Side-chain substitutions in a minibinder against a SnoaL-like enzyme

The target was a bacterial protein, a predicted SnoaL-like aldol condensation-catalyzing enzyme.

Target sequence: MTVQKIDFNALKRPHWNQTQEQNANLVIDFVQGIMNDHDFEYITETFGKHNYVQHNRNMPDGIDGLVGYLKKFVKNFPEFNYDVKKIIVDGDMVSLHSHATLKHKHRGNQEKGFNIIDTWRVDNGKLVEHWDAVQAIDLPMRLYATFVGGRKMNKNGFF

Starting binder sequence: SRRKKILKLGLAVYFINYYQRVVDSDDYSEDDKELARGFIEVLQDFVDENLTPDLIEDVAAVLKEYEQLDSADEVLDQYVKQMQ

In silico complex, binder last:
Amino acid sequence: MTVQKIDFNALKRPHWNQTQEQNANLVIDFVQGIMNDHDFEYITETFGKHNYVQHNRNMPDGIDGLVGYLKKFVKNFPEFNYDVKKIIVDGDMVSLHSHATLKHKHRGNQEKGFNIIDTWRVDNGKLVEHWDAVQAIDLPMRLYATFVGGRKMNKNGFF
Amino acid sequence: SRRKKILKLGLAVYFINYYQRVVDSDDYSEDDKELARGFIEVLQDFVDENLTPDLIEDVAAVLKEYEQLDSADEVLDQYVKQMQ
């Protein structure tokens, strides 16, 4: 199956300063590696050596927590993919609006998968904090959210 | 709560059966069946972790209620209403 490559040049905005562009590029590199390439060794080695505060209640703090969650997830759904639609940068914050899908054949189908907003705070070239909002679109995704949502794996709250 | 756990277990068993029918049907592609097997595994893990003998009768009653509904979407809608 073809792994989707995020086209950063198509998504970047001309008004970003150099640091904002670097931060956005860092977030896209992270998302490409973990959500699309499933290259958990690369992600752990490149992003996993510093503090990472998690606000998604289903995951513990740290890149290791996210990697642990996604290893299990992609074992069941190996074609899991993020299609990044928009990047917003404000100060040290980078937000992505993305369509996530479980099967290659669902890519581009707005009736399938997840509608996701992710936001990261970047500090000195490091991803240090993460928030998200995840909307399940179709019945299987709403079912998934029912059975894997609601657990508190951190105490940081949603905001 | 015990009630919410029973409802969620009933929902899980309903959808295990639902996706098993997809797996067993000649009307679905192998891609669809593979996806269904992934969901069955998620649901079965939940049942294995949460179902105890003292809950079986109550979970069976919830499952029977959900089986009376016309569609999987109605079952999920009923579950959401019951969790209010």
């Amino acid at each position: 199956m073809t792994v989707q490559k995020i086209d950063f040049n198509a998504l970047k905005r001309p008004h970003w300063n150099q640091t904002q562009e670097q931060n956005a590029n860092l977030v896209i590199d992270f998302v490409q590696g973990i959500m699309n390439d499933h290259d958990f060794e690369y992600i752990t080695e490149t992003f996993g050596k510093h503090n990472y505060v998690q606000h998604n209640r289903n995951m513990p703090d740290g890149i290791d927590g996210l990697v642990g969650y996604l290893k299990k997830f992609v074992k069941n759904f190996p074609e899991f993919n993020y299609d990044v639609k928009k990047i917003i940068v404000d100060g040290d914050m980078v937000s992505l609006h993305s369509h996530a899908t479980l099967k290659h054949k669902h890519r581009g189908n707005q009736e399938k998968g997840f509608n996701i907003i992710d936001t990261w705070r970047v500090d000195n070239g490091k991803l240090v904090e993460h928030w998200d909002a995840v909307q399940a679109i179709d019945l299987p995704m709403r079912l998934y959210a029912t059975f894997v949502g609601g657990r508190k794996m951190n105490k940081n709250g949603f905001f | 709560s015990r009630r919410k756990k029973i409802l969620k277990l009933g929902l899980a068993v309903y959808f295990i059966n639902y996706y098993q029918r997809v797996v067993d049907s000649d009307d679905y592609s192998e891609d669809d069946k593979e996806l269904a097997r992934g969901f069955i595994e998620v649901l079965q893990d939940f049942v294995d972790e949460n179902l105890t003998p003292d809950l079986i009768e109550d979970v069976a009653a919830v499952l029977k209620e959900y089986e009376q509904l016309d569609s999987a979407d109605e079952v999920l809608d009923q579950y959401v209403k019951q969790m209010q």

Nothing here was measured; every structure and every effect on binding is a computed prediction.

Round 1 made the substitution Tyr19→Thr in the binder's first helix, and the variant was modelled to bind less favorably than the starting sequence, which remained the working design. Tyr19 had rested against target Leu143. No reliable complex emerged with threonine, which is probably too short to reach that leucine.

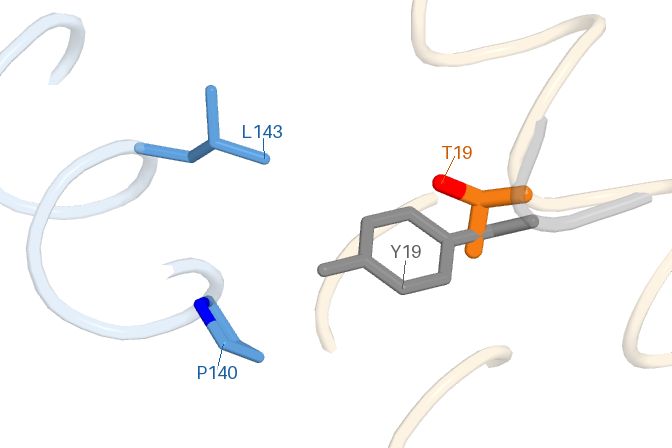
Tyr19→Thr near target Pro140 and Leu143, with the old side chain in gray, the new one in orange and target residues in blue. Each close-up shows one of several predicted models, with close polar atoms joined by dashes; the discussion ignores those that don't recur across predictions.

With Leu11→Glu in place in round 2, predicted binding was weaker than for the working design. Leu11, also in helix 1, had lain against target Phe147. The variant could not be placed with confidence, plausibly because a carboxylate pays heavily for shedding water beside a nonpolar ring.

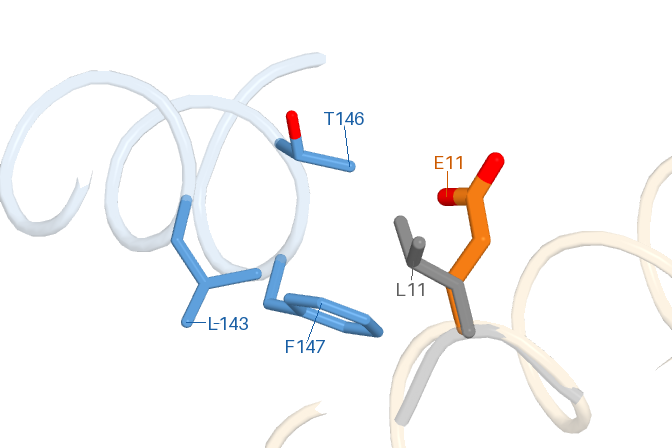
Leu11→Glu overlaid on the earlier design's pose, with target Leu143, Thr146 and Phe147.

Round 3, Leu43→Phe in helix 2, was predicted to be affinity-neutral and was not kept. Both side chains touched target Leu143 and Phe147. Elsewhere, the hydrogen bond from binder Lys8 moved from the backbone of target Thr146 to that of Phe147, and binder Leu76 picked up target Leu143 and Thr146. However, binder Leu11 lost target Phe147 and binder Phe15 lost target Leu139, so the gains and losses may have cancelled.

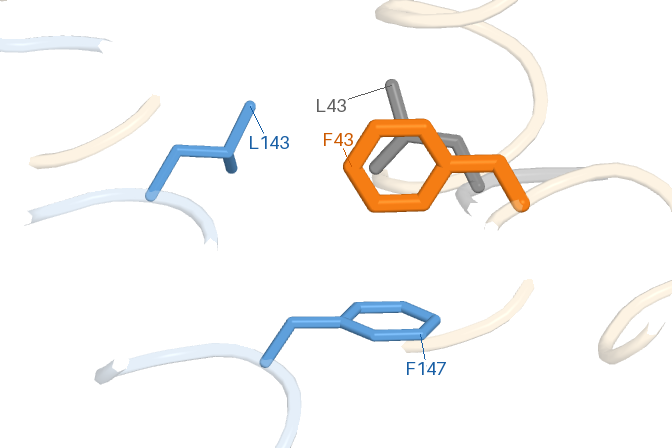
Leu43→Phe beside target Leu143 and Phe147.

In round 4, the Ala12→Met variant was predicted to bind less favorably than the working design. The methyl group of Ala12, in helix 1, had sat directly against target Phe147. Methionine gave no dependable binding geometry, suggesting that even a hydrophobic side chain can be too long for this spot.

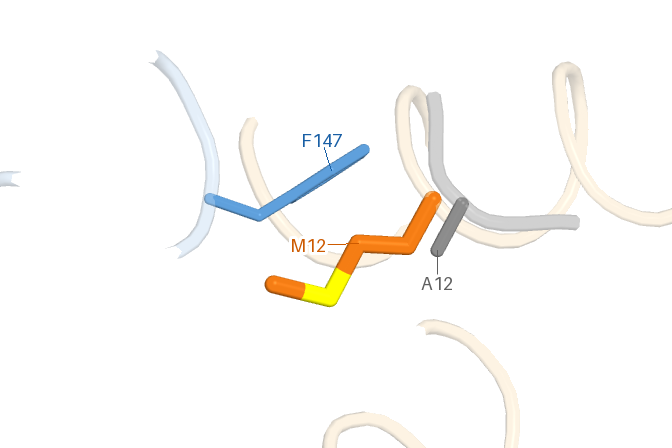
Ala12→Met next to target Phe147.

With Ala12→Gln in round 5, binding was computed to be weaker than for the working design. The alanine's contact with target Phe147 again gave way to an uncertain complex. Since a polar and a nonpolar replacement both fared poorly, size was the likelier common problem.

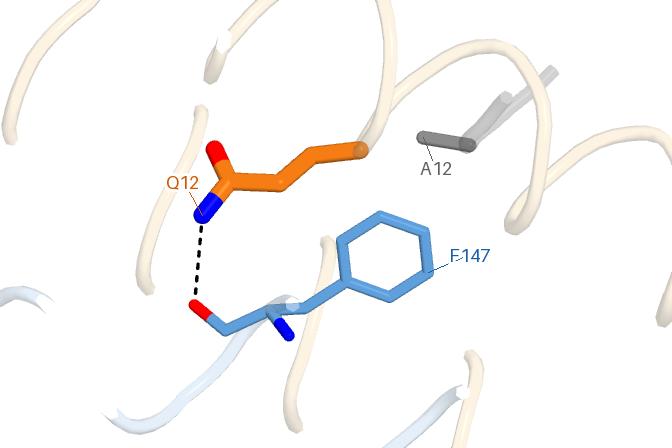
Ala12→Gln next to target Phe147.

Round 6, Phe39→Lys, was predicted to reduce affinity. From helix 2, Phe39 had contacted a hydrophobic patch formed by target Phe77, Leu102, Pro140 and Met141. The variant had no convincing bound arrangement, and lysine presumably offered that patch an unwelcome charge in place of a broad ring.

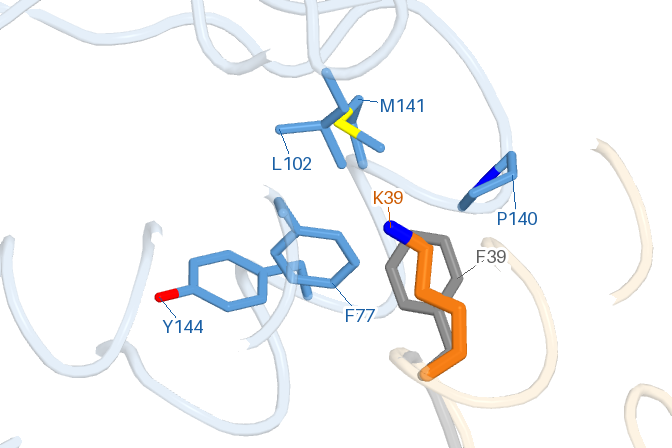
Phe39→Lys overlaid on the earlier design's pose, among target Phe77, Leu102, Pro140, Met141 and Tyr144.

Round 7 combined Phe15→Leu and Phe39→Ser, and the modelled binding was less favorable than the working design's. Phe15, in helix 1, had covered target Leu139 and Leu143, while Phe39 had occupied the patch around target Phe77. Both substitutions removed nonpolar surface, but the complex was unreliable and the loss could not be divided between them.

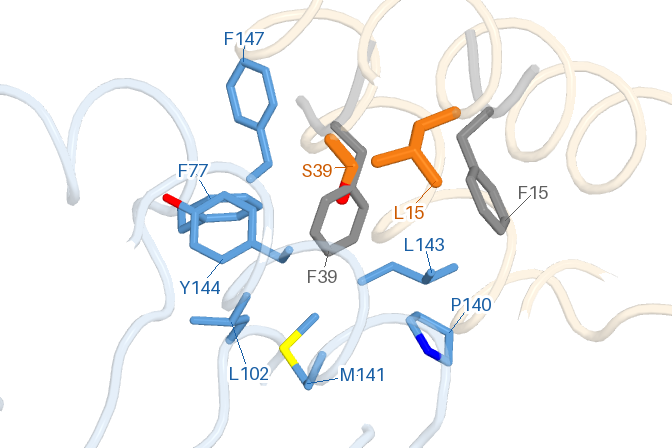
Phe15→Leu and Phe39→Ser with target Phe77, Leu102, Pro140, Met141, Leu143, Tyr144 and Phe147.

With Leu11→Ala and Asp73→Glu together in round 8, expected binding was weaker than for the working design. Leu11 had touched target Phe147, and Asp73 in helix 4 had formed a salt bridge with target Arg142. Alanine gives up hydrophobic reach, while glutamate keeps the charge but moves it. Either could have mattered, and there was no trustworthy structure to consult.

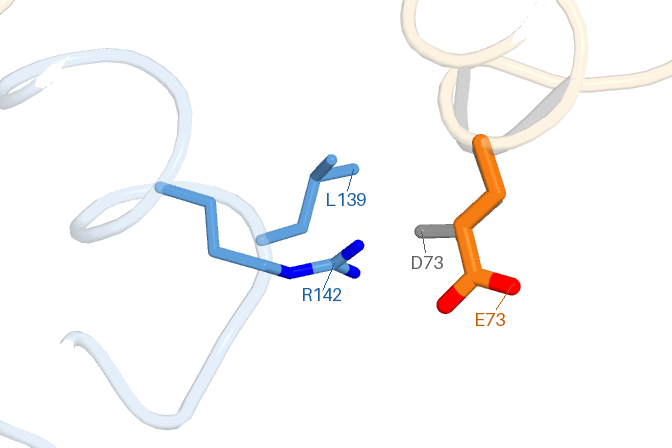
Asp73→Glu near target Leu139 and Arg142.

Round 9 paired Lys8→Thr with Ala12→Phe in helix 1, and the prediction was lower affinity. Lys8 had hydrogen-bonded to the backbone of target Thr146 and lain along Thr146 and Phe147, with binder Ala12 against the same ring. The variant's placement was uncertain. Threonine may have been too short and phenylalanine too bulky, though neither was tested alone.

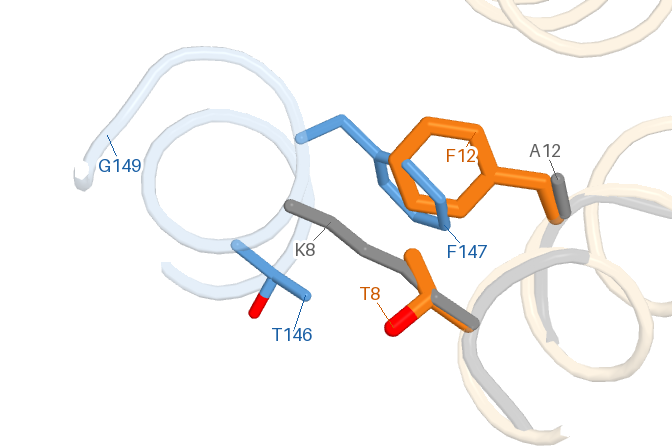
Lys8→Thr and Ala12→Phe overlaid on the earlier design's pose, with target Thr146, Phe147 and Gly149.

In round 10, the Gly38→Ile variant was modelled to bind about as favorably as the working design and was set aside. Gly38, in helix 2, had only grazed target Asn76 and Phe77, whereas isoleucine pressed against Phe77. Binder Tyr18, Phe39 and Asp77 gained contacts with target Leu139, Tyr144 and Arg142, respectively. But binder Phe39 lost target Phe77, and binder Leu35 lost target Leu102 and Lys103, so the added bulk seemed to trade old packing for new.

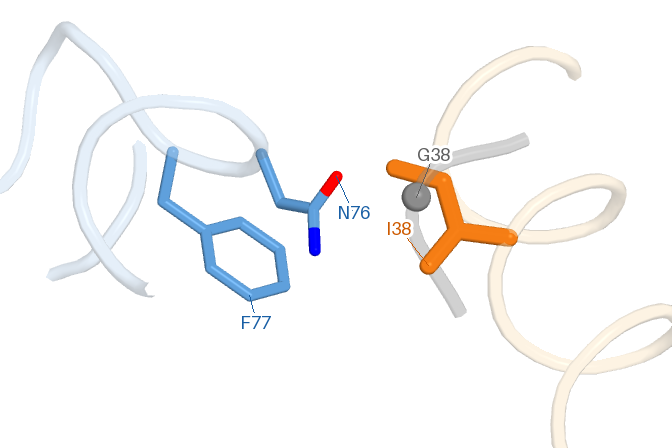
Gly38→Ile beside target Asn76 and Phe77.

With Leu76→Tyr in round 11, predicted binding was far stronger, and this variant became the working design. Leu76, in helix 4, had contacted target Leu139 and Arg142. Tyrosine kept both, reached target Leu143 and hydrogen-bonded to Thr146. Binder Val42 also gained target Phe77, while the salt bridge between binder Asp73 and target Arg142 disappeared. The likely advantage was a ring that covered more nonpolar surface and carried a hydroxyl to a polar partner at its edge.

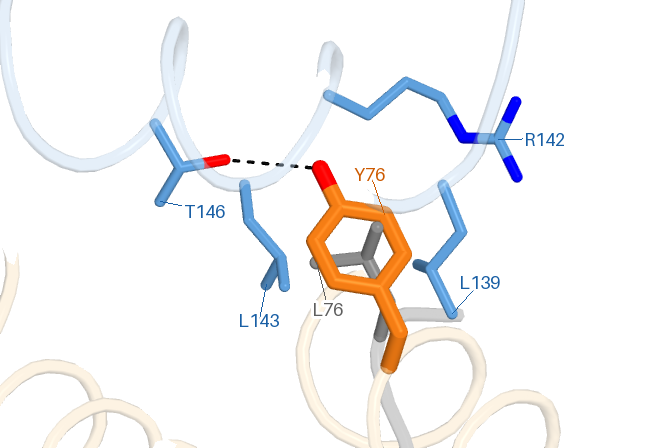
Leu76→Tyr with target Leu139, Arg142, Leu143 and Thr146.

Round 12, Ser29→Asp with Ala72→Pro, was predicted to enhance affinity, and both joined the working design. Ser29, in a binder loop, had scarcely reached target Lys105. Aspartate formed a salt bridge with that lysine, and binder Asp31 gained contact with it too. Position 72 in helix 4 only brushed target Leu139 before and after. The charge pair was the more visible explanation, but proline could have helped by stiffening the backbone, and neither substitution was isolated.

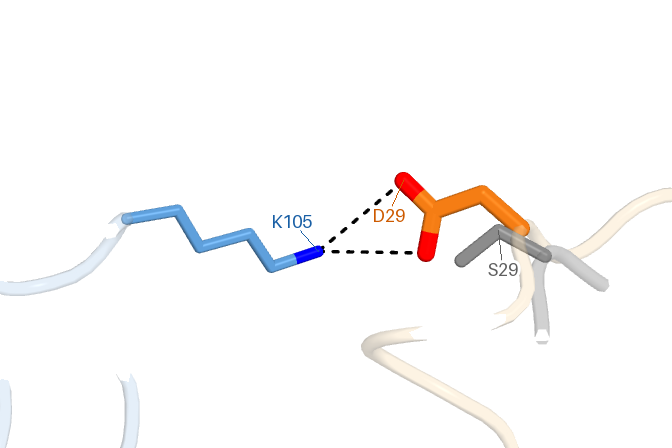
Ser29→Asp near target Lys105.

In round 13, the Glu34→Leu variant was computed to bind less favorably than the working design and was dropped. Glu34, in helix 2, had formed a salt bridge with target Lys103 while sitting near the like-charged target Glu79. Leucine made only glancing contact with target Pro78, and binder Asp31 lost its packing against target Lys105. The salt bridge was apparently worth more than relief from the repulsion.

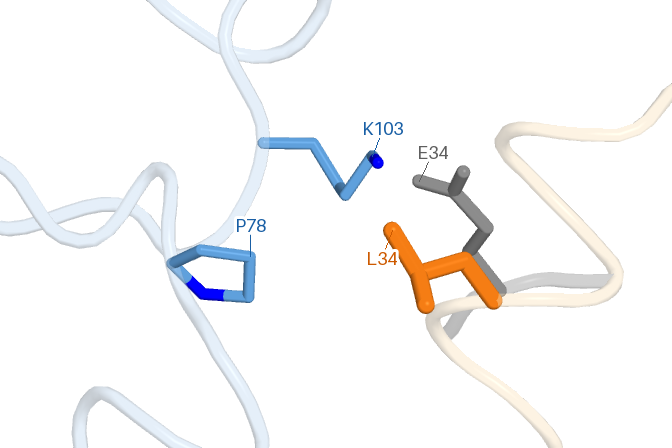
Glu34→Leu with target Pro78 and Lys103.

With Leu43→Ile in round 14, computed binding was stronger than for the working design, and the substitution was carried forward. Both the outgoing leucine and the isoleucine lay against target Phe147, so the contacts did not explain the gain. Phenylalanine had been neutral here in an earlier background, which hinted that shape mattered more than size.

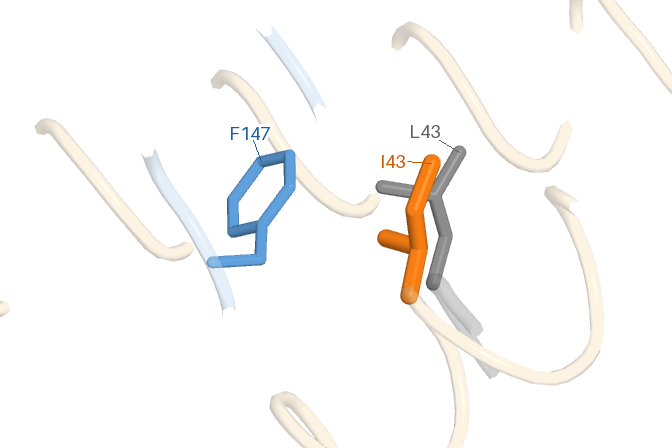
Leu43→Ile beside target Phe147.

Round 15, Phe39→Asn, came out as affinity-reducing in the prediction and was not kept. Asparagine still touched target Phe77 but lost Leu102, Pro140 and Met141. As with the lysine and serine variants, the result fitted a patch that prefers a large nonpolar side chain.

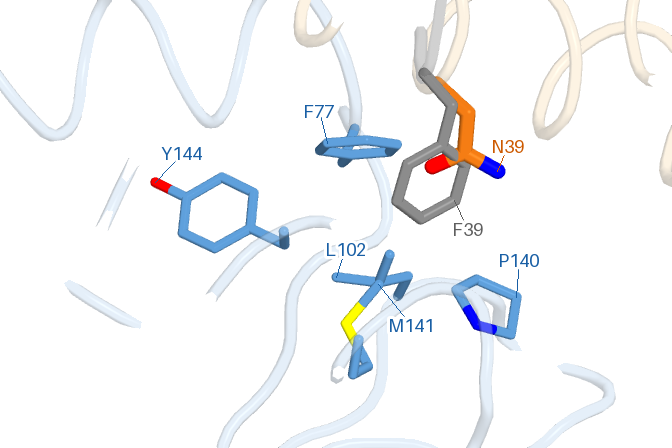
Phe39→Asn among target Phe77, Leu102, Pro140, Met141 and Tyr144.

The best design overall carried Ser29→Asp, Leu43→Ile, Ala72→Pro and Leu76→Tyr. Its interface was modelled with confidence, and it was predicted to bind far better than the start.

Final binder sequence: SRRKKILKLGLAVYFINYYQRVVDSDDYDEDDKELARGFIEVIQDFVDENLTPDLIEDVAAVLKEYEQLDSPDEVYDQYVKQMQ

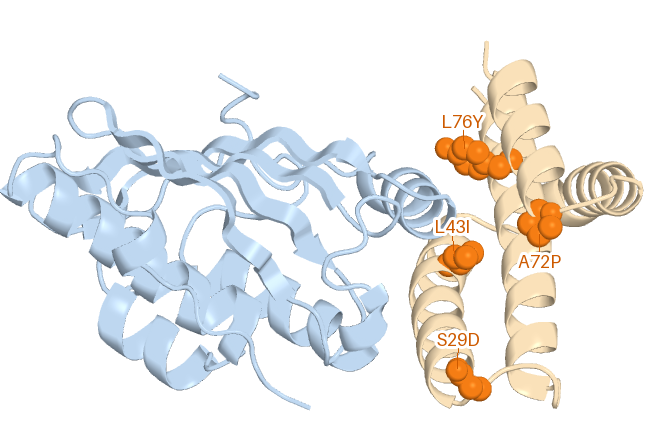
The whole final complex, with the target in pale blue, the binder in pale orange and side chains that differ from the start as orange spheres.

The predictions favored a binder that covered two hydrophobic areas of the target. One, spanning target Leu139, Leu143 and Phe147, was met by binder Leu11, Phe15, Tyr19, Ile43 and Phe46, with a small alanine at position 12. Tyrosine at binder position 76 gave the largest predicted gain, combining packing there with a hydrogen bond to target Thr146, whose backbone also engaged binder Lys8. The other area, around target Phe77, Leu102, Pro140 and Met141, favored the aromatic ring of binder Phe39, flanked by Leu35 and Val42.

At the rim, the predictions favored acidic binder residues facing basic target ones. Binder Asp29, Asp31, Asp32 and Glu34 met target Lys103 and Lys105, while binder Asp45 and Glu49, neither of them varied, paired with target Lys72 and Arg151. The models argued against charged or polar residues at binder positions 11 and 39, a larger side chain at 12, a short one at 19 and loss of the acid at 34. Extra bulk at 38 or 43 rearranged contacts without a predicted benefit.